The site on this target, a PEP-CTERM protein-sorting domain-containing protein from Edaphobacter, posed a mixed chemical problem. Aromatic rings lay among acidic side chains, hydroxyls and glycine-rich backbone, so a binder had to cover greasy surface without stranding polar groups.

Target sequence: MKLGRFACLLALPAALTLTTLAAHADTFDWSLTGPAASLGGFPGTGSGTLTATQSTGDEWVINSITGTFDDSAITGLVKFEFSDNLLFPNSTFLDTDGLGFETANGTEVNVWSAYAPGSTDITPGNNYSEIVSGSGFGVGTFSLTPVAATPEPSTLVLFGTGLLSAAGVARRRSLRS

Starting 66-residue minibinder: RVLEVIRLYDGFDAFLELDDGTRVAGKFKYDDPGAPPRYVVYDLTRGTRIEEPSDELLALFLDAAA

Predicted structure:
Amino acid sequence: MKLGRFACLLALPAALTLTTLAAHADTFDWSLTGPAASLGGFPGTGSGTLTATQSTGDEWVINSITGTFDDSAITGLVKFEFSDNLLFPNSTFLDTDGLGFETANGTEVNVWSAYAPGSTDITPGNNYSEIVSGSGFGVGTFSLTPVAATPEPSTLVLFGTGLLSAAGVARRRSLRS
Amino acid sequence: RVLEVIRLYDGFDAFLELDDGTRVAGKFKYDDPGAPPRYVVYDLTRGTRIEEPSDELLALFLDAAA
Repeated sequence: MKLGRFACLLALPAALTLTTLAAHADTFDWSLTGPAASLGGFPGTGSGTLTATQSTGDEWVINSITGTFDDSAITGLVKFEFSDNLLFPNSTFLDTDGLGFETANGTEVNVWSAYAPGSTDITPGNNYSEIVSGSGFGVGTFSLTPVAATPEPSTLVLFGTGLLSAAGVARRRSLRS
Repeated sequence: RVLEVIRLYDGFDAFLELDDGTRVAGKFKYDDPGAPPRYVVYDLTRGTRIEEPSDELLALFLDAAA
């Protein structure tokens, strides 16, 4: 094994490791599905993506949300009712203050978890509740699924620059042979 | 006339039907031990927030969760 080629291979893993350590803003797929209206309120339904940045430990701050709720486009995060817009992706997804967003038709939604942040004792069923402005208060299901981490654009440029530099040298060597 | 109570780790949600048939829902949170809870109350028939619930209505919610 040539020392030069070995050094390039070592640099690639190190760069990937550094990239992973620097990335603390992630994207998540979310969905909100209401159960039967047995509790006298409708819940709306929605789905989309959100982004969040890790604050401390399991507590993340939601930066943005997109998607639809009852066929209206979500226009952004809002402070509505209790919402604190914190995320707990490794446990309950939300705290008891939960997520707040608004839609293009002027609807505001607050959804929250019945469980303490960090709890692993999640009982199936009506574990999440929502308040929808002009519609009511009900119970339902909230799901959160991480999207695979994507390296930062600057990290991609650094990594790609290193690969292109190495490929350029290798290409010139290959053309000679 | 308690329709349902959902216990939160730091409070509760409750759904009630009043004597006149009006349905209401409330969320109550005990963020600080010994302090009064934060709350919101909704008229489920109209889908609107009750901005200043009476002390009697609040007591109905607190009794429902006891």

Every structure and outcome here was computed, and nothing was measured. Mutations always refer to the binder, and each step began from the baseline, the best design so far.

Step 1 was Y39E/R49Y. Y39 on strand 4 had grazed target F82, and R49 on strand 5 had formed a salt bridge with target E81. Predicted binding was far worse than that of the starting design, which stayed the baseline. No reliable pose emerged. Removing a positive charge and adding a negative one probably suited this acidic site poorly.

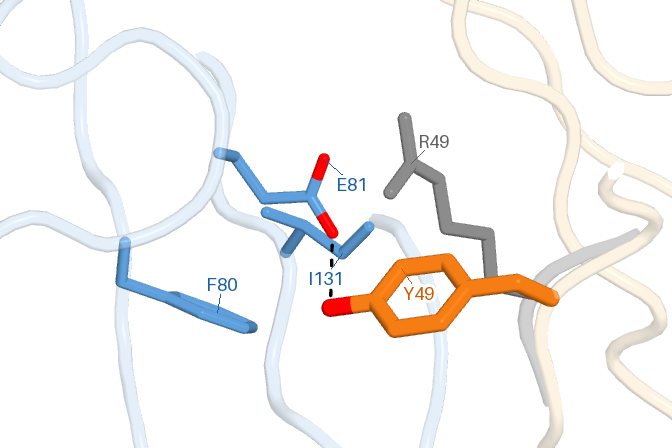
R49Y is shown near target F80, E81 and I131, with the old side chain gray, the new one orange and target residues blue. Here and below, any dashes link polar atoms that lie close in one sampled model; the description keeps to bonds found in a majority of the models.

Step 2, E4A/F15W, changed two neighbors of target L39: E4 on strand 1 and F15 on strand 2, which also lay against target F137, G138 and V139. The pair weakened predicted binding and was dropped. The variant could not be placed with confidence, so contacts offered no explanation.

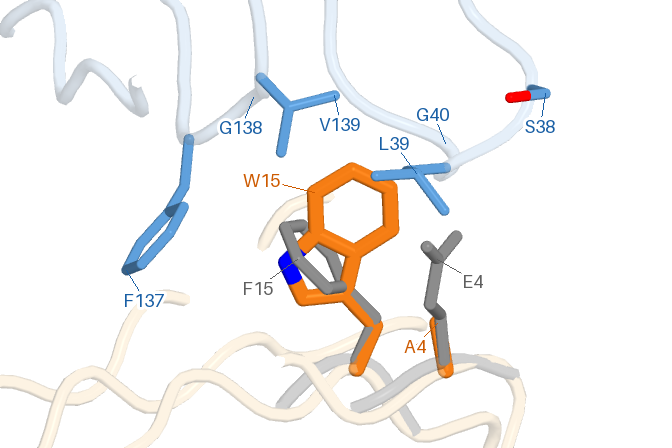
F15W and E4A are laid onto the earlier design's pose, near target L39, F137 and V139.

Step 3 introduced L44Q/G47R. Loop residue L44 had rested on target G40 and F137, while G47 on strand 5 had skimmed target G134 to G136. The model indicated tighter binding, and this became the baseline. Q44 lay against target G136 and F137 and hydrogen-bonded to the F137 backbone, and R47 reached target F42 and S135. Either an amide pairing with exposed backbone or the arginine's added reach could have helped.

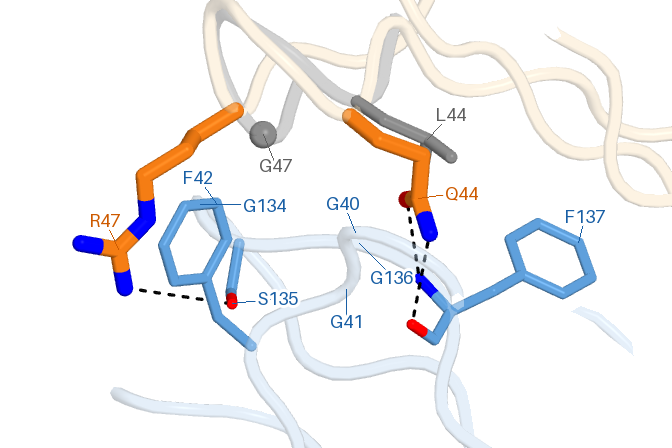
L44Q and G47R are shown with target G40, F42, S135, G136 and F137.

Step 4 tested D13N/K27F. D13 on strand 2 had hydrogen-bonded to target W112 and S129. K27 on strand 3 had lain among target F82, W112 and F137 while bonding to the target T96 backbone. Computed affinity moved downward. F27 kept the aromatic contacts but could not donate the backbone bond, and N13 kept S129 but lost W112. The missing hydrogen bonds were the likely cost.

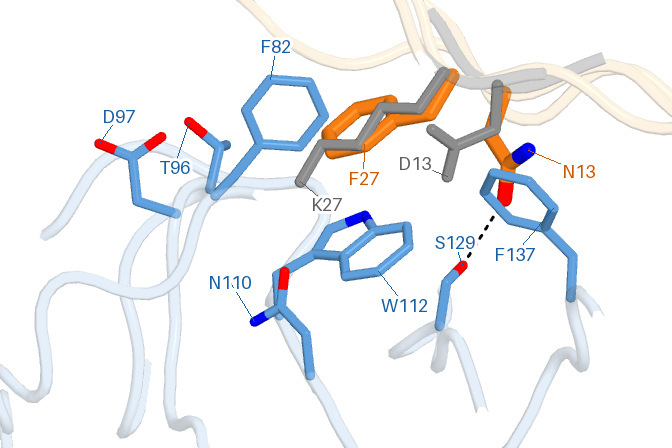
K27F and D13N are shown with target F82, T96, W112, S129 and F137.

Step 5 was D10H/Y42T. Loop residue D10 had hydrogen-bonded to target T96. Y42 on strand 4 had bonded to target E81 and covered target I131, G136 and F137. Predicted binding trailed the baseline by a wide margin, with no dependable pose. Threonine was probably too short to do both of tyrosine's jobs, though H10 may have contributed.

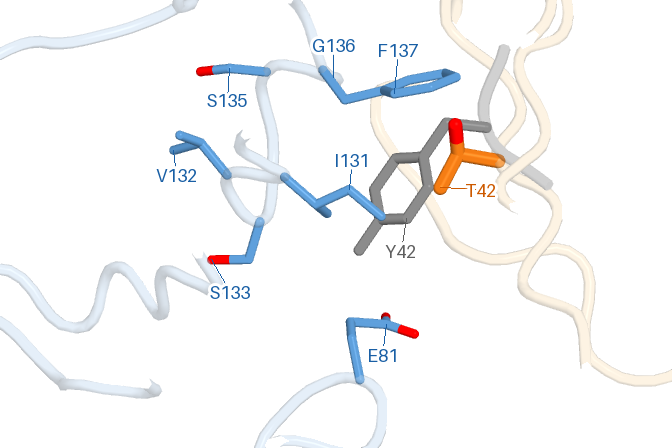
Y42T is shown with target E81, I131, G136 and F137.

Step 6 combined L8W/Y9M/K29L. In the loop, L8 had touched target T96 and A114, and Y9 had made a backbone-to-backbone bond with A114. K29 on strand 3 had touched target F82, bonded to T96 and paired with target D97. Against the baseline, the prediction was far worse. W8 added target W112, but M9 lost steady contact and L29 kept only F82. Stripping polar partners from T96 and D97 plausibly outweighed the larger ring.

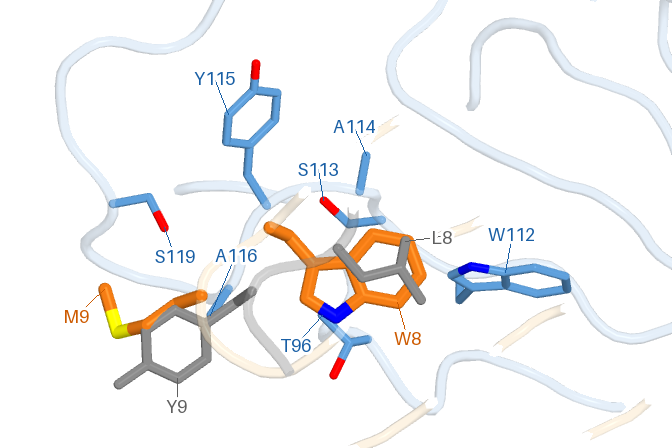
L8W and Y9M are shown with target T96, W112, A114 and A116.

Step 7, Y39Q/Q44L, replaced a marginal neighbor of target F82 and the glutamine bonded to the target F137 backbone. Modelled binding was worse than the baseline's. Q39 remained marginal, and L44 touched target G40, G41, G136 and F137 without a hydrogen bond. This suggested that the amide mattered more than extra packing, although Q44L was not tested alone.

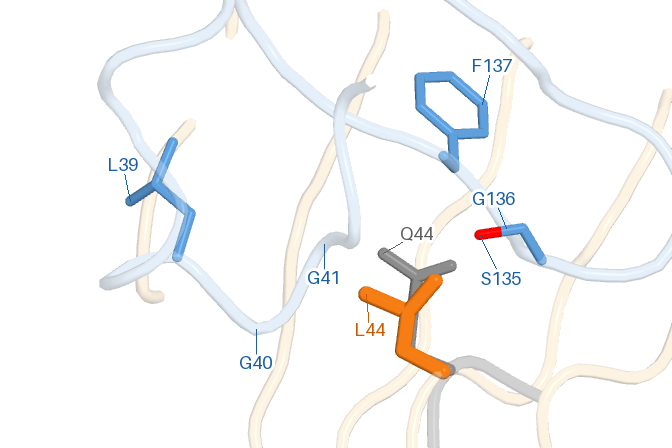
Q44L is shown with target G40, G41, G136 and F137.

Step 8 was Q44Y/R49N, changing that same glutamine and the arginine paired with target E81. The effect was to weaken predicted binding greatly, leaving no trustworthy pose. Both variants lacking R49 had now fared this way, which pointed to the salt bridge, though each carried a second mutation.

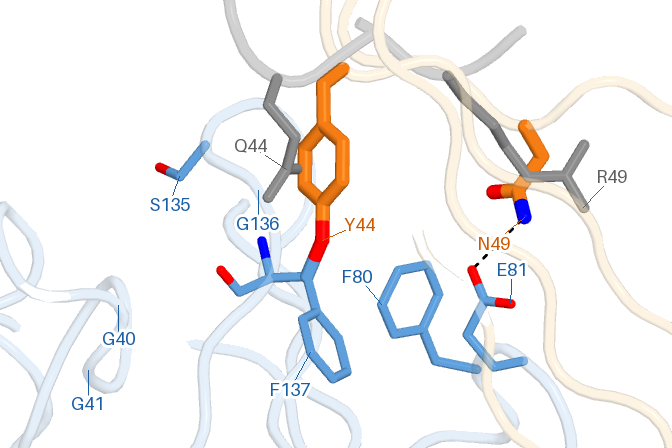
Q44Y and R49N are shown with target G40, E81, G136 and F137.

Step 9 introduced D13I/Y42M, at residues that had hydrogen-bonded to target W112 and S129 and to target E81, respectively. The model showed much looser binding. I13 lay against target W112 and F137, and M42 against target G136 and F137, but those hydrogen bonds were gone, as was position 42's contact with target I131. Nonpolar contact alone apparently could not replace them.

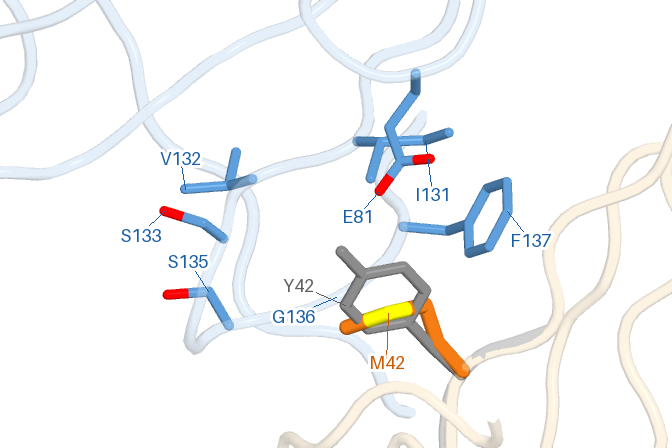
Y42M is shown with target E81, I131, G136 and F137.

Step 10 tested F15W/R38F. F15 had touched target L39, F137 and V139, and R38 on strand 4 had lain on target F82 while pairing with target D97. Computed affinity fell. W15 traded L39 for target G138, while F38 lost the salt bridge and only brushed F82. Arginine probably suited a spot where a ring adjoined an acid, but the tryptophan's share was unresolved.

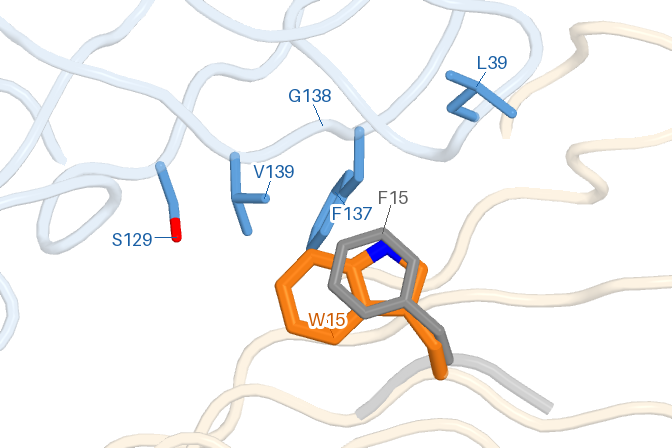
F15W is shown with target L39, F137, G138 and V139.

Step 11 was D13E/L60Q. D13 had bonded to target W112 and S129, whereas L60 on the helix had no lasting target contact. Predicted binding surpassed the baseline, and both mutations were carried forward. E13 kept the same partners, Q60 stayed off the interface, and binder Y9 gained contact with target T96. The longer acid may have reached its partners more comfortably, but the contacts did not clearly explain the gain.

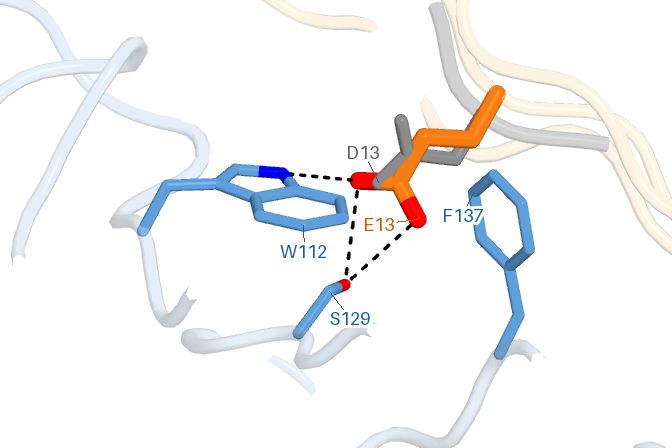
D13E is shown with target W112, S129 and F137.

Step 12, E13Q/V40F, changed that acid, bonded to target W112 and S129, and a strand 4 valine resting on target E81, F82 and F137. The prediction came out worse than the baseline. Q13 kept both bonds and F40 added target W112 and I131, but binder E4 and F15 lost target L39, and binder Y42 lost target G136. The bulky ring may have shifted the binder, or the lost charge may have mattered.

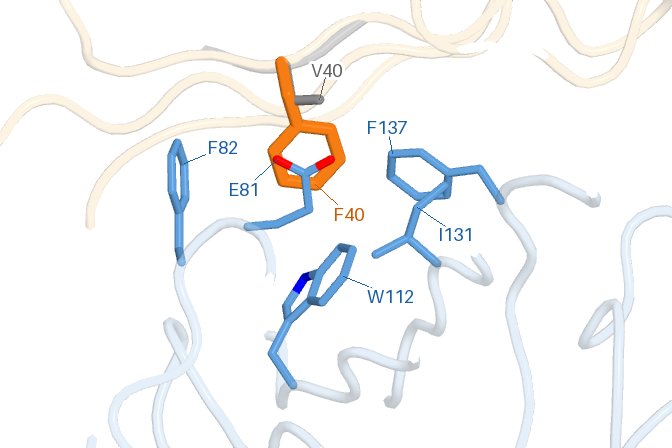
V40F is shown with target E81, F82, W112, I131 and F137.

Step 13 combined E4A/F15L/K27R. E4 had touched target L39, F15 had covered target L39, F137 and V139, and K27 had reached past the target's rings to its T96 backbone. Expected binding was far worse than the baseline's. R27 kept lysine's contacts, A4 touched target S38, and L15 held only L39. Binder D10 also came close to target D97. Lost aromatic cover and repulsion between these acids were both plausible causes.

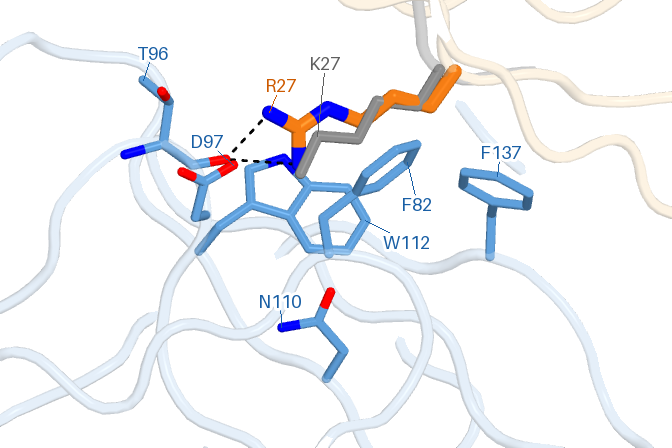
K27R is shown with target F82, T96, D97, W112 and F137.

Step 14 was E4W/L8N/V40M. E4 had touched target L39, L8 target T96 and A114, and V40 target E81, F82 and F137. Together the mutations sharply weakened predicted binding. W4 moved to target F137 and V139, and N8 exchanged its packing for a bond to the A114 backbone. M40 reached target W112 and I131, but both it and binder K27 lost F137. As in step 12, a larger residue at 40 may have crowded the center.

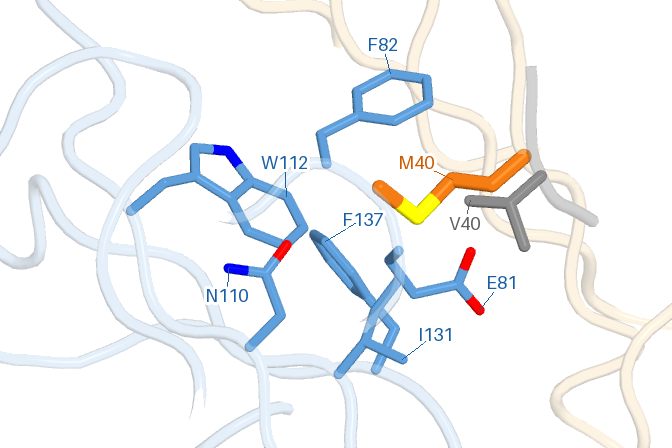
V40M is shown with target E81, F82, W112, I131 and F137.

Step 15 introduced E4M/G26A. E4 had rested on target L39, and G26 on strand 3 had grazed target F137. Tighter binding was predicted, and the variant became the baseline. M4 and A26 kept those contacts, while binder R23 gained a bond to the target S38 backbone and binder Q44 reached target G40. Methionine was plausibly a better neighbor for leucine than a carboxylate, and alanine may have steadied the strand.

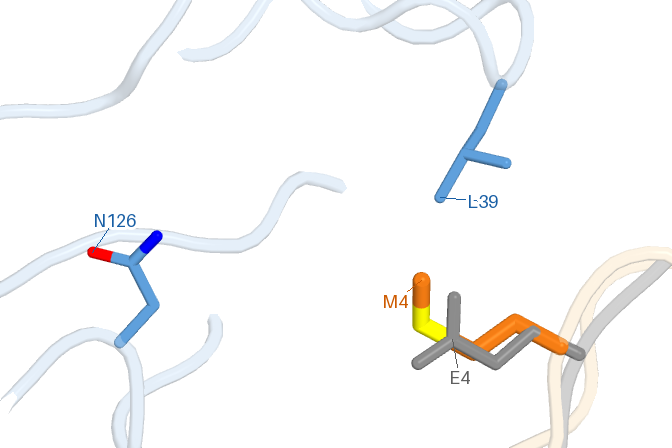
E4M is shown with target L39 and N126.

Step 16 tested Y9G/F15W/R23V. Y9 had touched target T96 and A116 and bonded to the target A114 backbone. F15 had covered target L39, F137 and V139, and R23 on strand 3 had bonded to the target S38 backbone. Computed affinity moved upward, and all three mutations were kept. G9 and V23 had no steady contacts, while W15 lay on target G40, F137 and G138. Binder M4 shifted to V139 and binder I6 reached A114. Binder E13 gained F137 but lost its bond to target W112, and binder D10 lost its bond to T96.

Better packing may have offset the lost hydrogen bonds, with the broad indole lying over the target's glycines. F15W had also appeared in two losing variants, so any benefit from it probably depended on the surrounding residues.

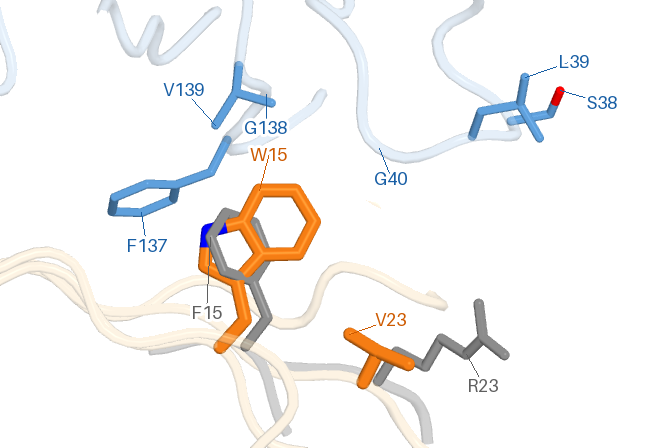
F15W and R23V are shown with target S38, G40, F137, G138 and V139.

The step 16 design was the best overall, with a confidently modelled interface and predicted binding far better than at the start. It carried E4M/Y9G/D13E/F15W/R23V/G26A/L44Q/G47R/L60Q.

Final sequence: RVLMVIRLGDGFEAWLELDDGTVVAAKFKYDDPGAPPRYVVYDQTRRTRIEEPSDELLAQFLDAAA

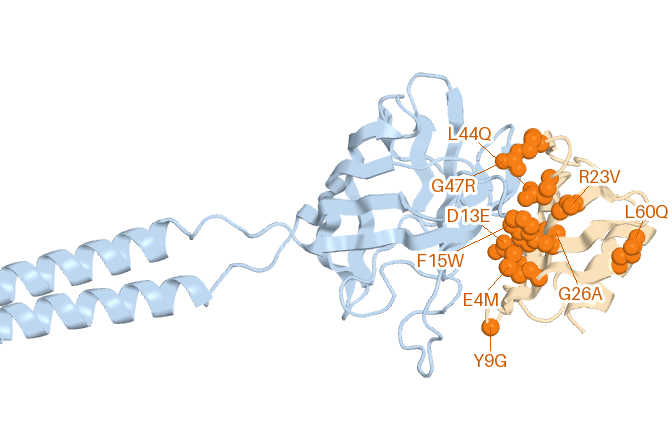
The whole final complex is shown with the target pale blue, the binder pale orange and side chains that differ from the start as orange spheres.

The predictions favored a binder that covered target F82, W112 and F137 with side chains that also reached nearby polar groups. On the binder, that meant lysine at 27 for the target T96 backbone, positive charges at 29 and 38 for target D97, and arginine at 49 with tyrosine at 42 for target E81. It also meant glutamate at 13 for target S129 and glutamine at 44 for the F137 backbone, with arginine at 47 alongside. Around these, the favored packing came from methionine at 4, leucine at 8, an aromatic ring at 15 and a compact valine at 40.

Because mutations always came in groups, these preferences remained inferences. The predictions argued against removing the partners of the target's acids, enlarging position 40, or exchanging the central hydrogen-bonding side chains for purely hydrophobic ones.